Engineer: How does an antibody grip a surface where acidic side chains, arginines and tryptophans sit close together? That is the problem this site on Roseibium dihydrodipicolinate reductase poses.

The target sequence: MTRLAALLIPTLIAGSALAAETRLSGGEITALLPEITAKTYDTFQTFSEDGSTDYRASGRPSTGRWRVEDNRYCSTWNTGGTPIWTCYEVLRDGDTLIWVDPNGERTVNTIERK

The starting antibody Fv: VH: EVQLVESGGGLVQPGGSLRLSCAASEFDFSLYLMSWVRQAPGKGLEWVSVITVLGRTYYADSVKGRFTISRDNSKNTLYLQMNSLRAEDTGVYYCARDKNGYFDYWGQGTLVTVSS VL: DIQMTQSPSSLSASVGDRVTITCQASQDVPLFINWYQQKPGKAPKLLIFDITTLHTGVPSRFSASGSGTDFTFTISSLQPEDIATYYCHQSDNFRYTFGQGTRLEIK

Here is the predicted structure of the unmutated complex.
């Protein structure tokens, strides 16, 4: 009698891509960002309580401003003129921090304490 | 709507002390930076101090070492302890909700008079 | 510290006039200039923040623009209730400074 090998197919729960992700509140964003560095493959970013933010990509620095609005992280990089703000939902999963833009596009960062 | 109500102003002699309070309501006080701004009689506005969400404090040079800003989030109250008061500290003291660089709501102010 | 110099110090205009107030910073202010209105005996009120953005409930006759060191505040058609002192304000690194104010009167 041939034993049937049971293939365990991982079952994805419909409508749930990442069960461990938590959306941060405005208070959680405000308390977290000044304490961390956010990194991707070729970028890193730091946040100051005075509302400044420093970004480095491929060694080139930029300075912008950040705020919390309606439980979202908002930033502007167009200094010296009328600022243009972009606001993101912020998701966290352990050391992963994710910006979700108004179109639903995700930018994934790893965070480290400063 | 956001409400900010200052109290504790009055007449005090030079070298004296006062403690100002600002009662906040109709918003989540714990999520905002809070500032004190003062105005001498017939003069312009002067920023005095700010306290951040994390409790860090910053002061104008004119008051550093004499004034202490603090907050009690459980009471939705901002404080300014003013010590070693001088005549040039005379003015109306406003508390203001600070949105990282602009003051979107202001209290009515409380008058502090430092006079012999 | 960044000094903010307003011009003019006082201004008299008629109802319906276009009013312009300027604010000049002592060095580049790359990020934010705000404008406040203060009526006699009252607390200041935010009108405009982030150089150009009207605060909620502010009438559209108020506007502002500028960049670098030079910033302009405009009332397109002066109303009687616009009698006030107007302040510009810069915020950088918790070193907030205000202009000295512009007192606006109706002729």
């Amino acid at each position: 009698m041939t034993r049937l090998a049971a293939l365990l197919i991982p079952t994805l729960i419909a409508g749930s891509a990442l069960a461990a992700e938590t959306r941060l509140s405005g208070g959680e964003i405000t308390a977290l960002l000044p304490e961390i560095t956010a990194k991707t493959y070729d970028t890193f970013q730091t946040f100051s309580e005075d509302g400044s933010t420093d970004y480095r990509a491929s060694g080139r620095p930029s300075t912008g401003r950040w705020r919390v609005e309606d439980n979202r992280y908002c930033s502007t990089w167009n200094t010296g003129g009328t600022p243009i703000w972009t606001c993101y939902e912020v998701l966290r999963d352990g050391d992963t921090l994710i910006w979700v833009d108004p179109n639903g596009e995700r930018t994934v960062n790893t965070i480290e304490r400063k | 709507e956001v409400q900010l109500v200052e109290s504790g102003g009055g007449l005090v002699q030079p070298g004296g002390s006062l403690r100002l309070s600002c009662a906040a309501s109709e918003f989540d006080f714990s999520l905002y930076l809070m500032s004190w701004v003062r105005q001498a009689p017939g003069k312009g506005l002067e920023w005095v101090s700010v306290i951040t969400v994390l409790g860090r404090t910053y002061y104008a040079d004119s008051v550093k070492g004499r004034f202490t800003i603090s907050r009690d989030n459980s009471k939705n109250t901002l404080y300014l302890q003013m010590n070693s008061l001088r005549a040039e500290d005379t003015g109306v003291y406003y508390c203001a909700r600070d949105k990282n660089g602009y003051f979107d709501y202001w209290g009515q102010g409380t008058l502090v008079t430092v006079s012999s | 510290d960044i000094q903010m110099t307003q011009s003019p110090s006082s201004l008299s205009a008629s109802v319906g006039d276009r009013v312009t107030i300027t604010c000049q910073a002592s060095q580049d202010v790359p990020l934010f200039i705000n404008w406040y209105q203060q009526k006699p005996g009252k607390a200041p009120k935010l009108l405009i923040f982030d150089i150009t953005t009207l605060h909620t409930g502010v009438p559209s006759r108020f506007s502002a623009s500028g960049s670098g060191t030079d910033f302009t505040f405009t009332i397109s058609s002066l109303q009687p209730e616009d009698i006030a002192t107007y302040y510009c304000h810069q915020s950088d690194n918790f070193r907030y400074t205000f202009g000295q104010g512009t007192r606006l009167e109706i002729k």

Analyst: Every structure and binding outcome here is computed, and none is measured. Numbering is sequential along each chain. Antibody residues are marked heavy or light, and the others belong to the target. Each step modifies the template, the best design so far.

Engineer: What happens with heavy Lys99Tyr, light Asp50Thr and light Ile51Lys?

Analyst: The model finds binding much less likely, so the template stays. Heavy Lys99 in CDR-H3 forms a salt bridge with target Glu69. In CDR-L2, light Asp50 pairs with Arg67 and light Ile51 rests against Gly81. Removing both salt bridges may be costly, but the variant's placement is too uncertain to tell.

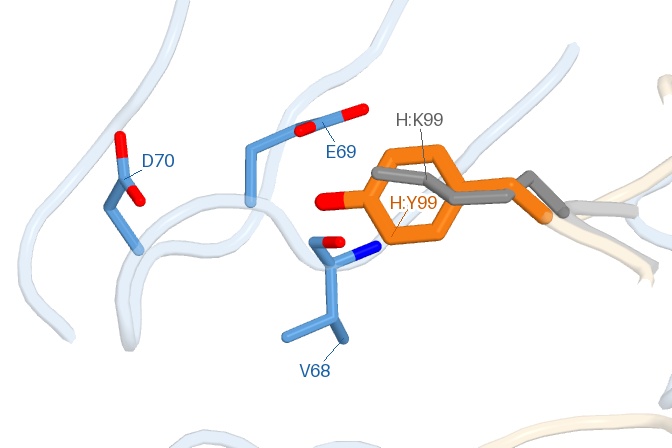
Heavy Lys99Tyr is overlaid on the template's pose near target Glu69, with the old side chain gray, the new one orange and target residues blue. These views use one predicted model apiece and draw its polar contacts as dashes; the text counts only contacts that most of the models share.

Engineer: And light Phe32Met, in CDR-L1?

Analyst: It is less likely to bind, by the model, and is dropped. The ring lies against target Arg65, Thr76 and Pro83. Methionine's contacts are unresolved, but a flexible chain may replace that flat surface poorly.

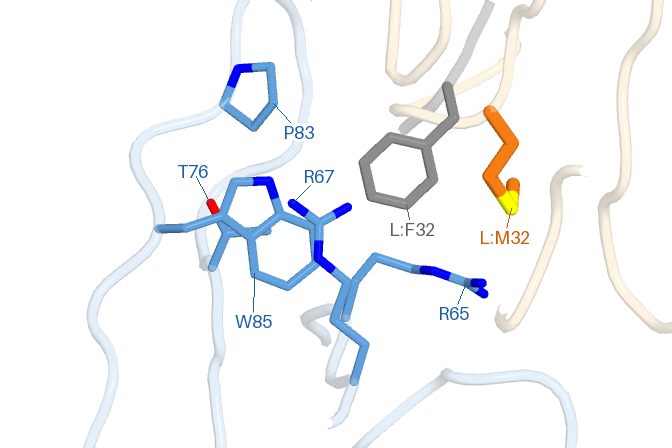
Light Phe32Met is shown with target Arg65, Thr76 and Pro83.

Engineer: What about heavy Val53Ala with light Asp50Thr?

Analyst: Predicted binding becomes far less likely, and neither is kept. Heavy Val53 in CDR-H2 touches target Thr30, and alanine offers less surface, while light Thr50 lacks the charge to pair with Arg67. Without a reliable structure, their effects stay entangled.

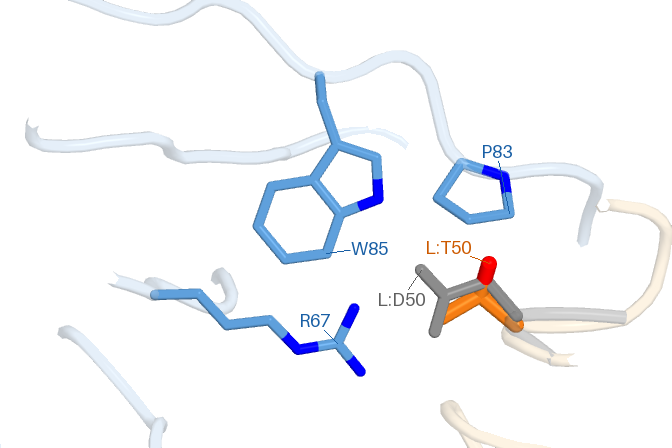
Light Asp50Thr is overlaid on the template's pose beside target Arg67, Pro83 and Trp85.

Engineer: How do heavy Asn100Phe, light Leu31Ile and light Phe94His fare?

Analyst: The model rates the trio much less likely to bind, so the template holds. Heavy Asn100 hydrogen-bonds to the backbone of target Glu49, light Leu31 meets Arg65 and Thr79, and light Phe94 in CDR-L3 covers target Glu49 and Asp50. No dependable pose emerges. A bulky ring replacing a small amide is one possible cause.

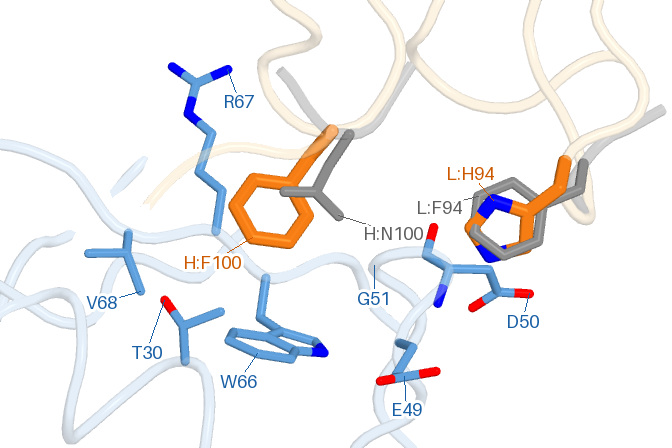
Heavy Asn100Phe and light Phe94His appear with target Glu49, Asp50 and Trp66.

Engineer: What do heavy Thr52Arg and light Pro30Gln do?

Analyst: They make binding far less likely in the model and are discarded. Heavy Thr52 in CDR-H2 hydrogen-bonds to target Glu49, whereas light Pro30 only grazes Thr79. Arginine complements glutamate's charge but may be too long here, though the variant cannot be placed reliably.

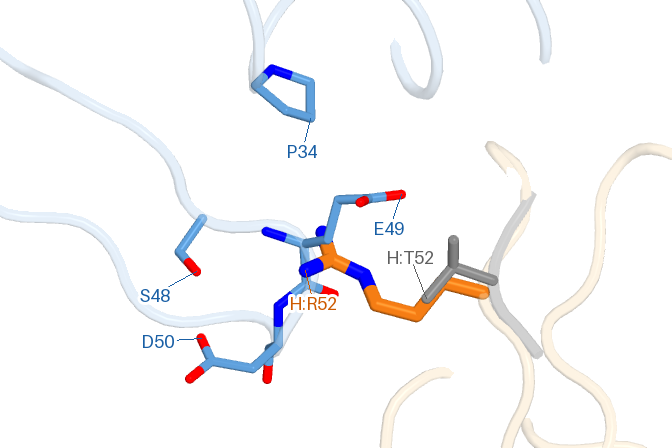
Heavy Thr52Arg is overlaid on the template's pose near target Pro34 and Glu49.

Engineer: And heavy Leu31Glu with heavy Asn100Gln?

Analyst: This pair is more likely to bind, by the model, and becomes the template. In CDR-H1, heavy Glu31 settles against target Gly27, which leucine only brushes. Heavy Gln100 keeps the hydrogen bond to Glu49's backbone, though its own backbone bond to Arg65 disappears. Closer packing with a preserved amide may explain the gain.

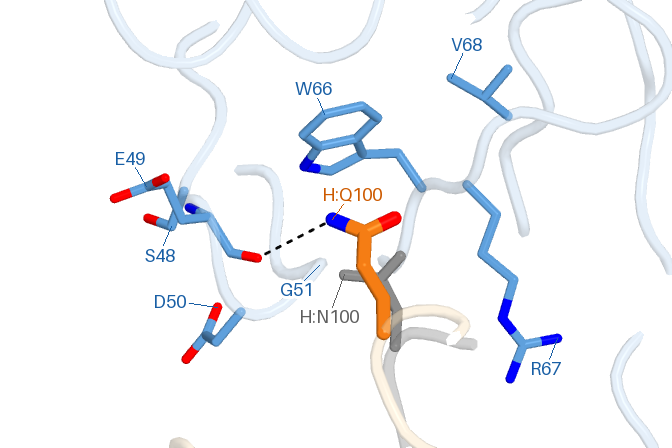
Heavy Asn100Gln is shown with target Glu49, Gly51 and Trp66.

Engineer: What follows from light Pro30Gly, Asp50Thr and Asp92Arg?

Analyst: Binding is predicted to be more likely, and all three carry forward. Light position 50 trades its salt bridge with target Arg67 for a hydrogen bond to Arg65, and nestles against Arg65, Pro83 and Trp85. Light Gly30 skims Asn78, and light position 92 has no lasting contact before or after. Light Leu31 gains packing on Gly64 and Thr76, and heavy Lys99 bonds to Val68's backbone. Since light Thr50 also appears in two rejected variants, its value seems to depend on the accompanying substitutions.

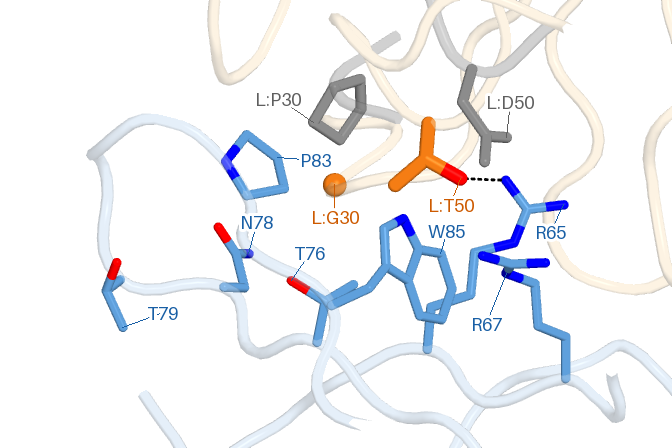
Light Asp50Thr and Pro30Gly appear with target Arg65, Asn78, Pro83 and Trp85.

Engineer: What about light Leu31Asp alone?

Analyst: By the model, it is much less likely to bind, so leucine stays. This CDR-L1 residue fits against target Gly64, Arg65, Thr76, Trp77, Asn78 and Pro83. The new contacts are uncertain, but aspartate probably sacrifices hydrophobic packing and resists shedding water, even with an arginine nearby.

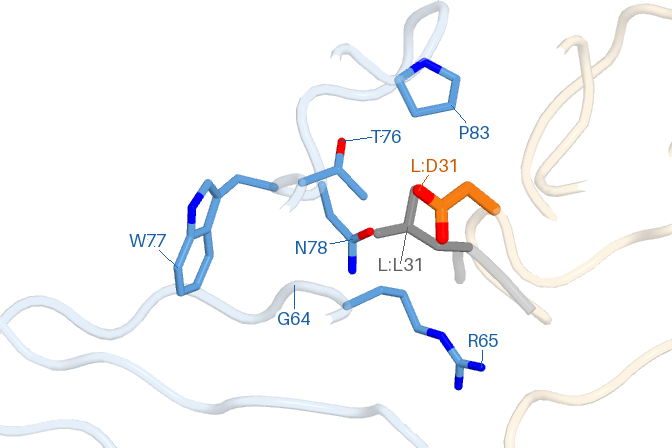
Light Leu31Asp is shown among target Arg65, Thr76, Trp77 and Pro83.

Engineer: And light Asn34Asp, in the same loop?

Analyst: The model makes this one more likely to bind, and it joins the template. Asparagine hardly reaches target Arg65, while aspartate forms a salt bridge with it. Light Ser91 also gains a hydrogen bond to Arg65, and light Thr52 meets Thr82. The likely benefit is complementary charge with almost no change in size.

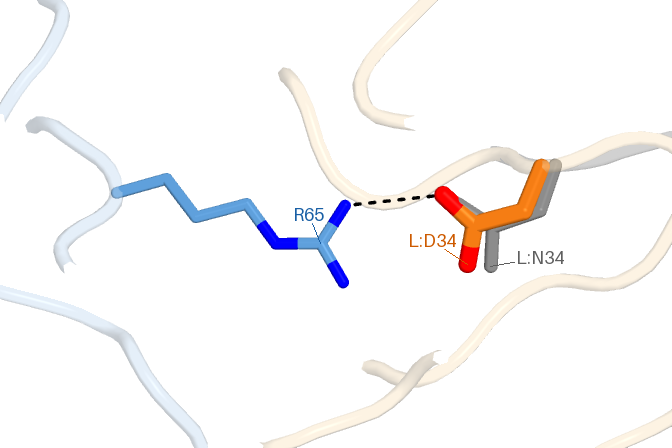
Light Asn34Asp is shown beside target Arg65.

Engineer: What if heavy Gln100Asn and light Thr50Asp restore two starting residues?

Analyst: Modelled binding becomes far less likely, and the template is unchanged. Heavy Gln100 now contacts target Glu49, Gly51, Arg65 and Trp66, and light Thr50 bonds to Arg65. The variant has no trustworthy pose. Asparagine may fall short, or a second aspartate may suit the site poorly once light Asp34 is present.

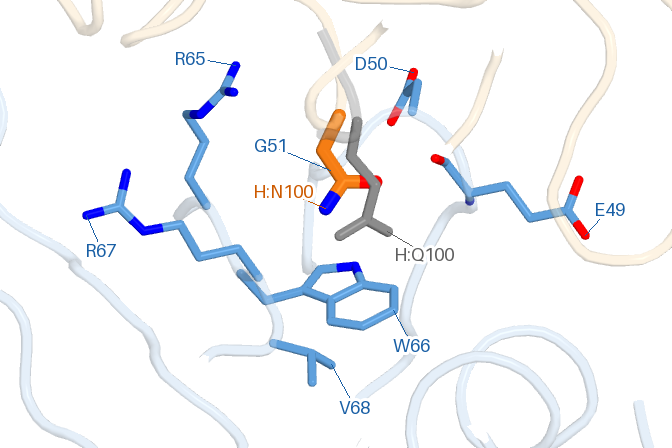
Heavy Gln100Asn appears with target Glu49, Gly51, Arg65 and Trp66.

Engineer: How about light Phe32Tyr with light Phe94Leu?

Analyst: That design is much less likely to bind, the model says, so both phenylalanines remain. Light Phe32 now lies on target Gly51, Ser52 and Arg65, and light Phe94 on target Glu49 and Asp50. An added hydroxyl might crowd the first spot, or leucine underfill the second, but the new arrangement is unresolved.

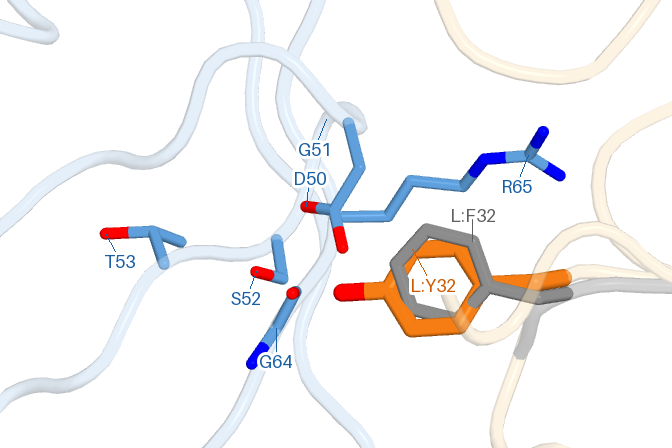
Light Phe32Tyr is overlaid on the template's pose near target Gly51, Ser52 and Arg65.

Engineer: What comes of heavy Leu33Val and heavy Tyr102Phe?

Analyst: The prediction is that binding is less likely, and neither is adopted. Heavy position 33 loses its faint touch on target Glu49, while heavy Phe102 still leans on Arg67. Heavy Leu54 gains contact with Pro34, but heavy Lys99 and Gln100 lose hydrogen bonds, and that lysine approaches the like-charged Arg67. The cost may therefore come indirectly, through CDR-H3.

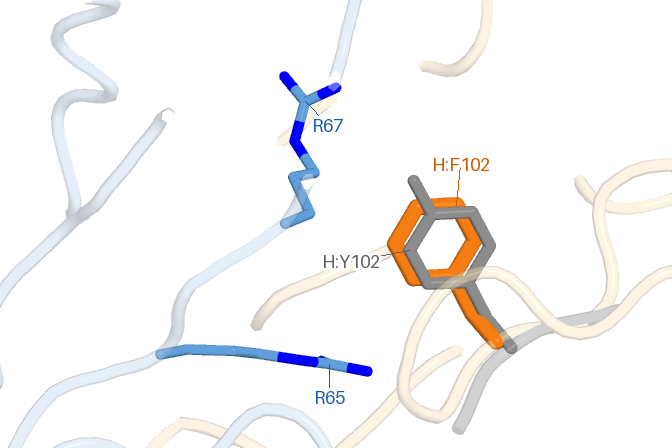
Heavy Tyr102Phe is shown with target Arg65 and Arg67.

Engineer: And heavy Tyr102Phe with light Leu31Tyr and light Phe49Met?

Analyst: The model judges binding far less likely, leaving the template in place. Heavy Tyr102 touches target Arg67, and light Phe49, a framework residue, contacts Arg67 and Trp85. Methionine gives up that ring, and tyrosine may overfill light Leu31's niche. With the pose uncertain, none can be singled out.

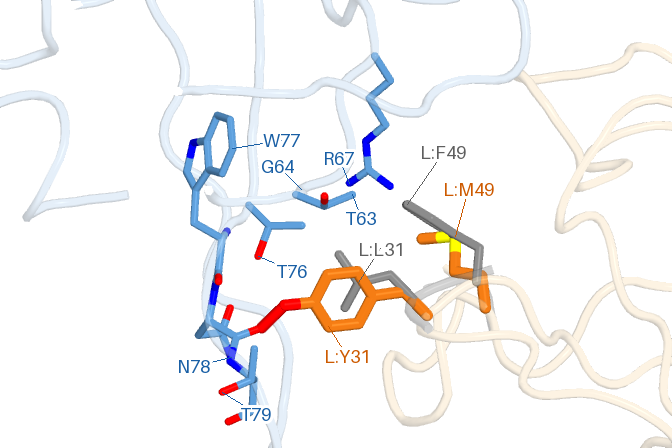
Light Leu31Tyr and Phe49Met appear with target Gly64, Arg67, Thr76 and Trp77.

Engineer: What does the step with heavy Leu33His and light His55Gln give?

Analyst: It gives a new template, more likely to bind by the model. Heavy His33 in CDR-H1 hydrogen-bonds to the backbone of target Glu49, a residue leucine scarcely reaches. Light position 55 has no stable contact either way. The new bond may help, although heavy Gln100 loses its bonds to Glu49 and Arg65, light Thr52 leaves Thr82, and heavy Lys99 nears Arg67. The contacts do not fully explain the gain.

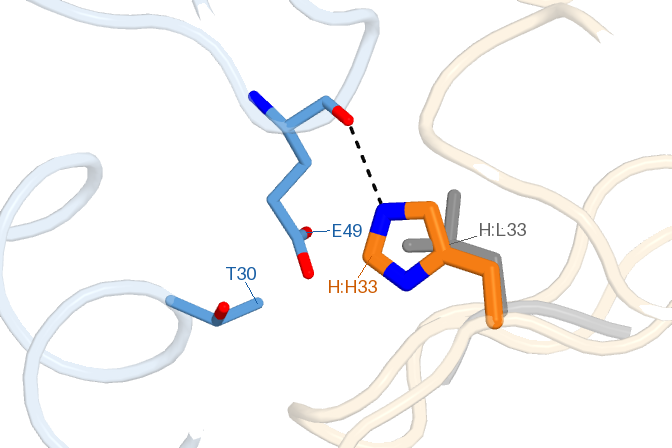
Heavy Leu33His is shown with target Thr30 and Glu49.

Engineer: And heavy Arg56His with light Leu31Gln?

Analyst: Binding is less likely in the model, so both are set aside. Heavy Arg56 in CDR-H2 forms salt bridges with target Glu35 and Glu49, whereas histidine only hydrogen-bonds to Glu49. Light Gln31 adds a bond to Trp77's backbone but loses most of leucine's packing. Contacts regained by heavy Gln100 and light Thr52 apparently do not compensate.

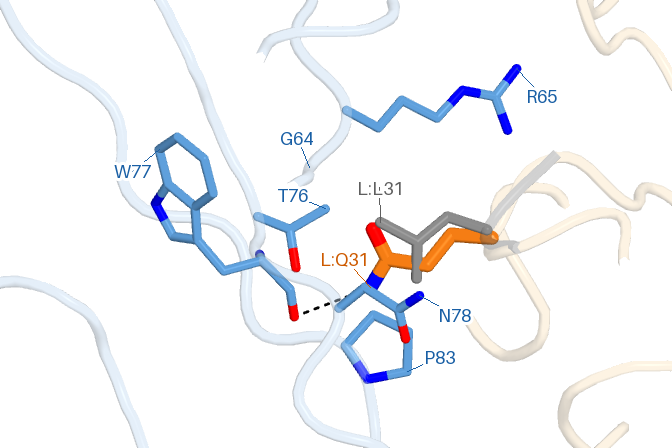
Light Leu31Gln appears with target Arg65, Trp77 and Asn78.

Engineer: Which design is best overall?

Analyst: It carries heavy Leu31Glu, Leu33His and Asn100Gln, with light Pro30Gly, Asn34Asp, Asp50Thr, His55Gln and Asp92Arg. The model places it confidently and finds it far more likely to bind than the start.

Its sequence: VH: EVQLVESGGGLVQPGGSLRLSCAASEFDFSEYHMSWVRQAPGKGLEWVSVITVLGRTYYADSVKGRFTISRDNSKNTLYLQMNSLRAEDTGVYYCARDKQGYFDYWGQGTLVTVSS VL: DIQMTQSPSSLSASVGDRVTITCQASQDVGLFIDWYQQKPGKAPKLLIFTITTLQTGVPSRFSASGSGTDFTFTISSLQPEDIATYYCHQSRNFRYTFGQGTRLEIK

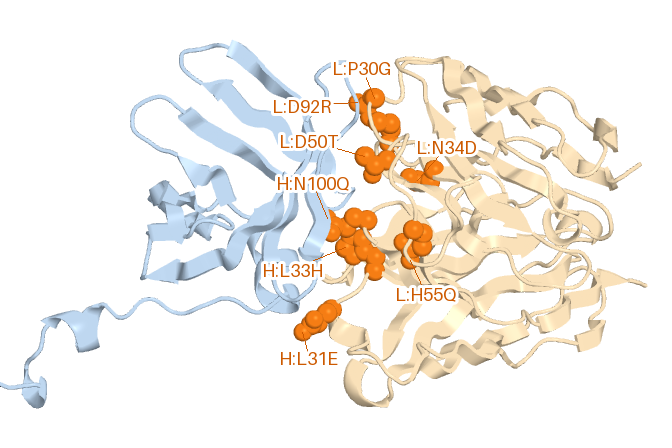
The final complex shows the target in pale blue and the binder in pale orange, with side chains that differ from the start as orange spheres.

Engineer: So what does this target want from a binder?

Analyst: The predictions favor surrounding target Arg65 with a carboxylate at light 34, leucine at light 31 and phenylalanine at light 32, each supported by a single substitution. Small hydroxyl side chains at light 50 and 91 add hydrogen bonds to that arginine. Around target Glu49, they favor heavy Arg56 for charge, heavy Thr52 and His33 for hydrogen bonds, and light Phe94 for packing. Heavy Lys99 pairs with Glu69, heavy Gln100 reaches Trp66, and light Phe49 covers Trp85. Those preferences rest on contacts and combined substitutions, so they are less certain.

The predictions disfavor aspartate at light 31 and methionine at light 32. More tentatively, they argue against bulky residues at heavy 52 and 100, and against giving up established packing or salt bridges for a hydrogen bond.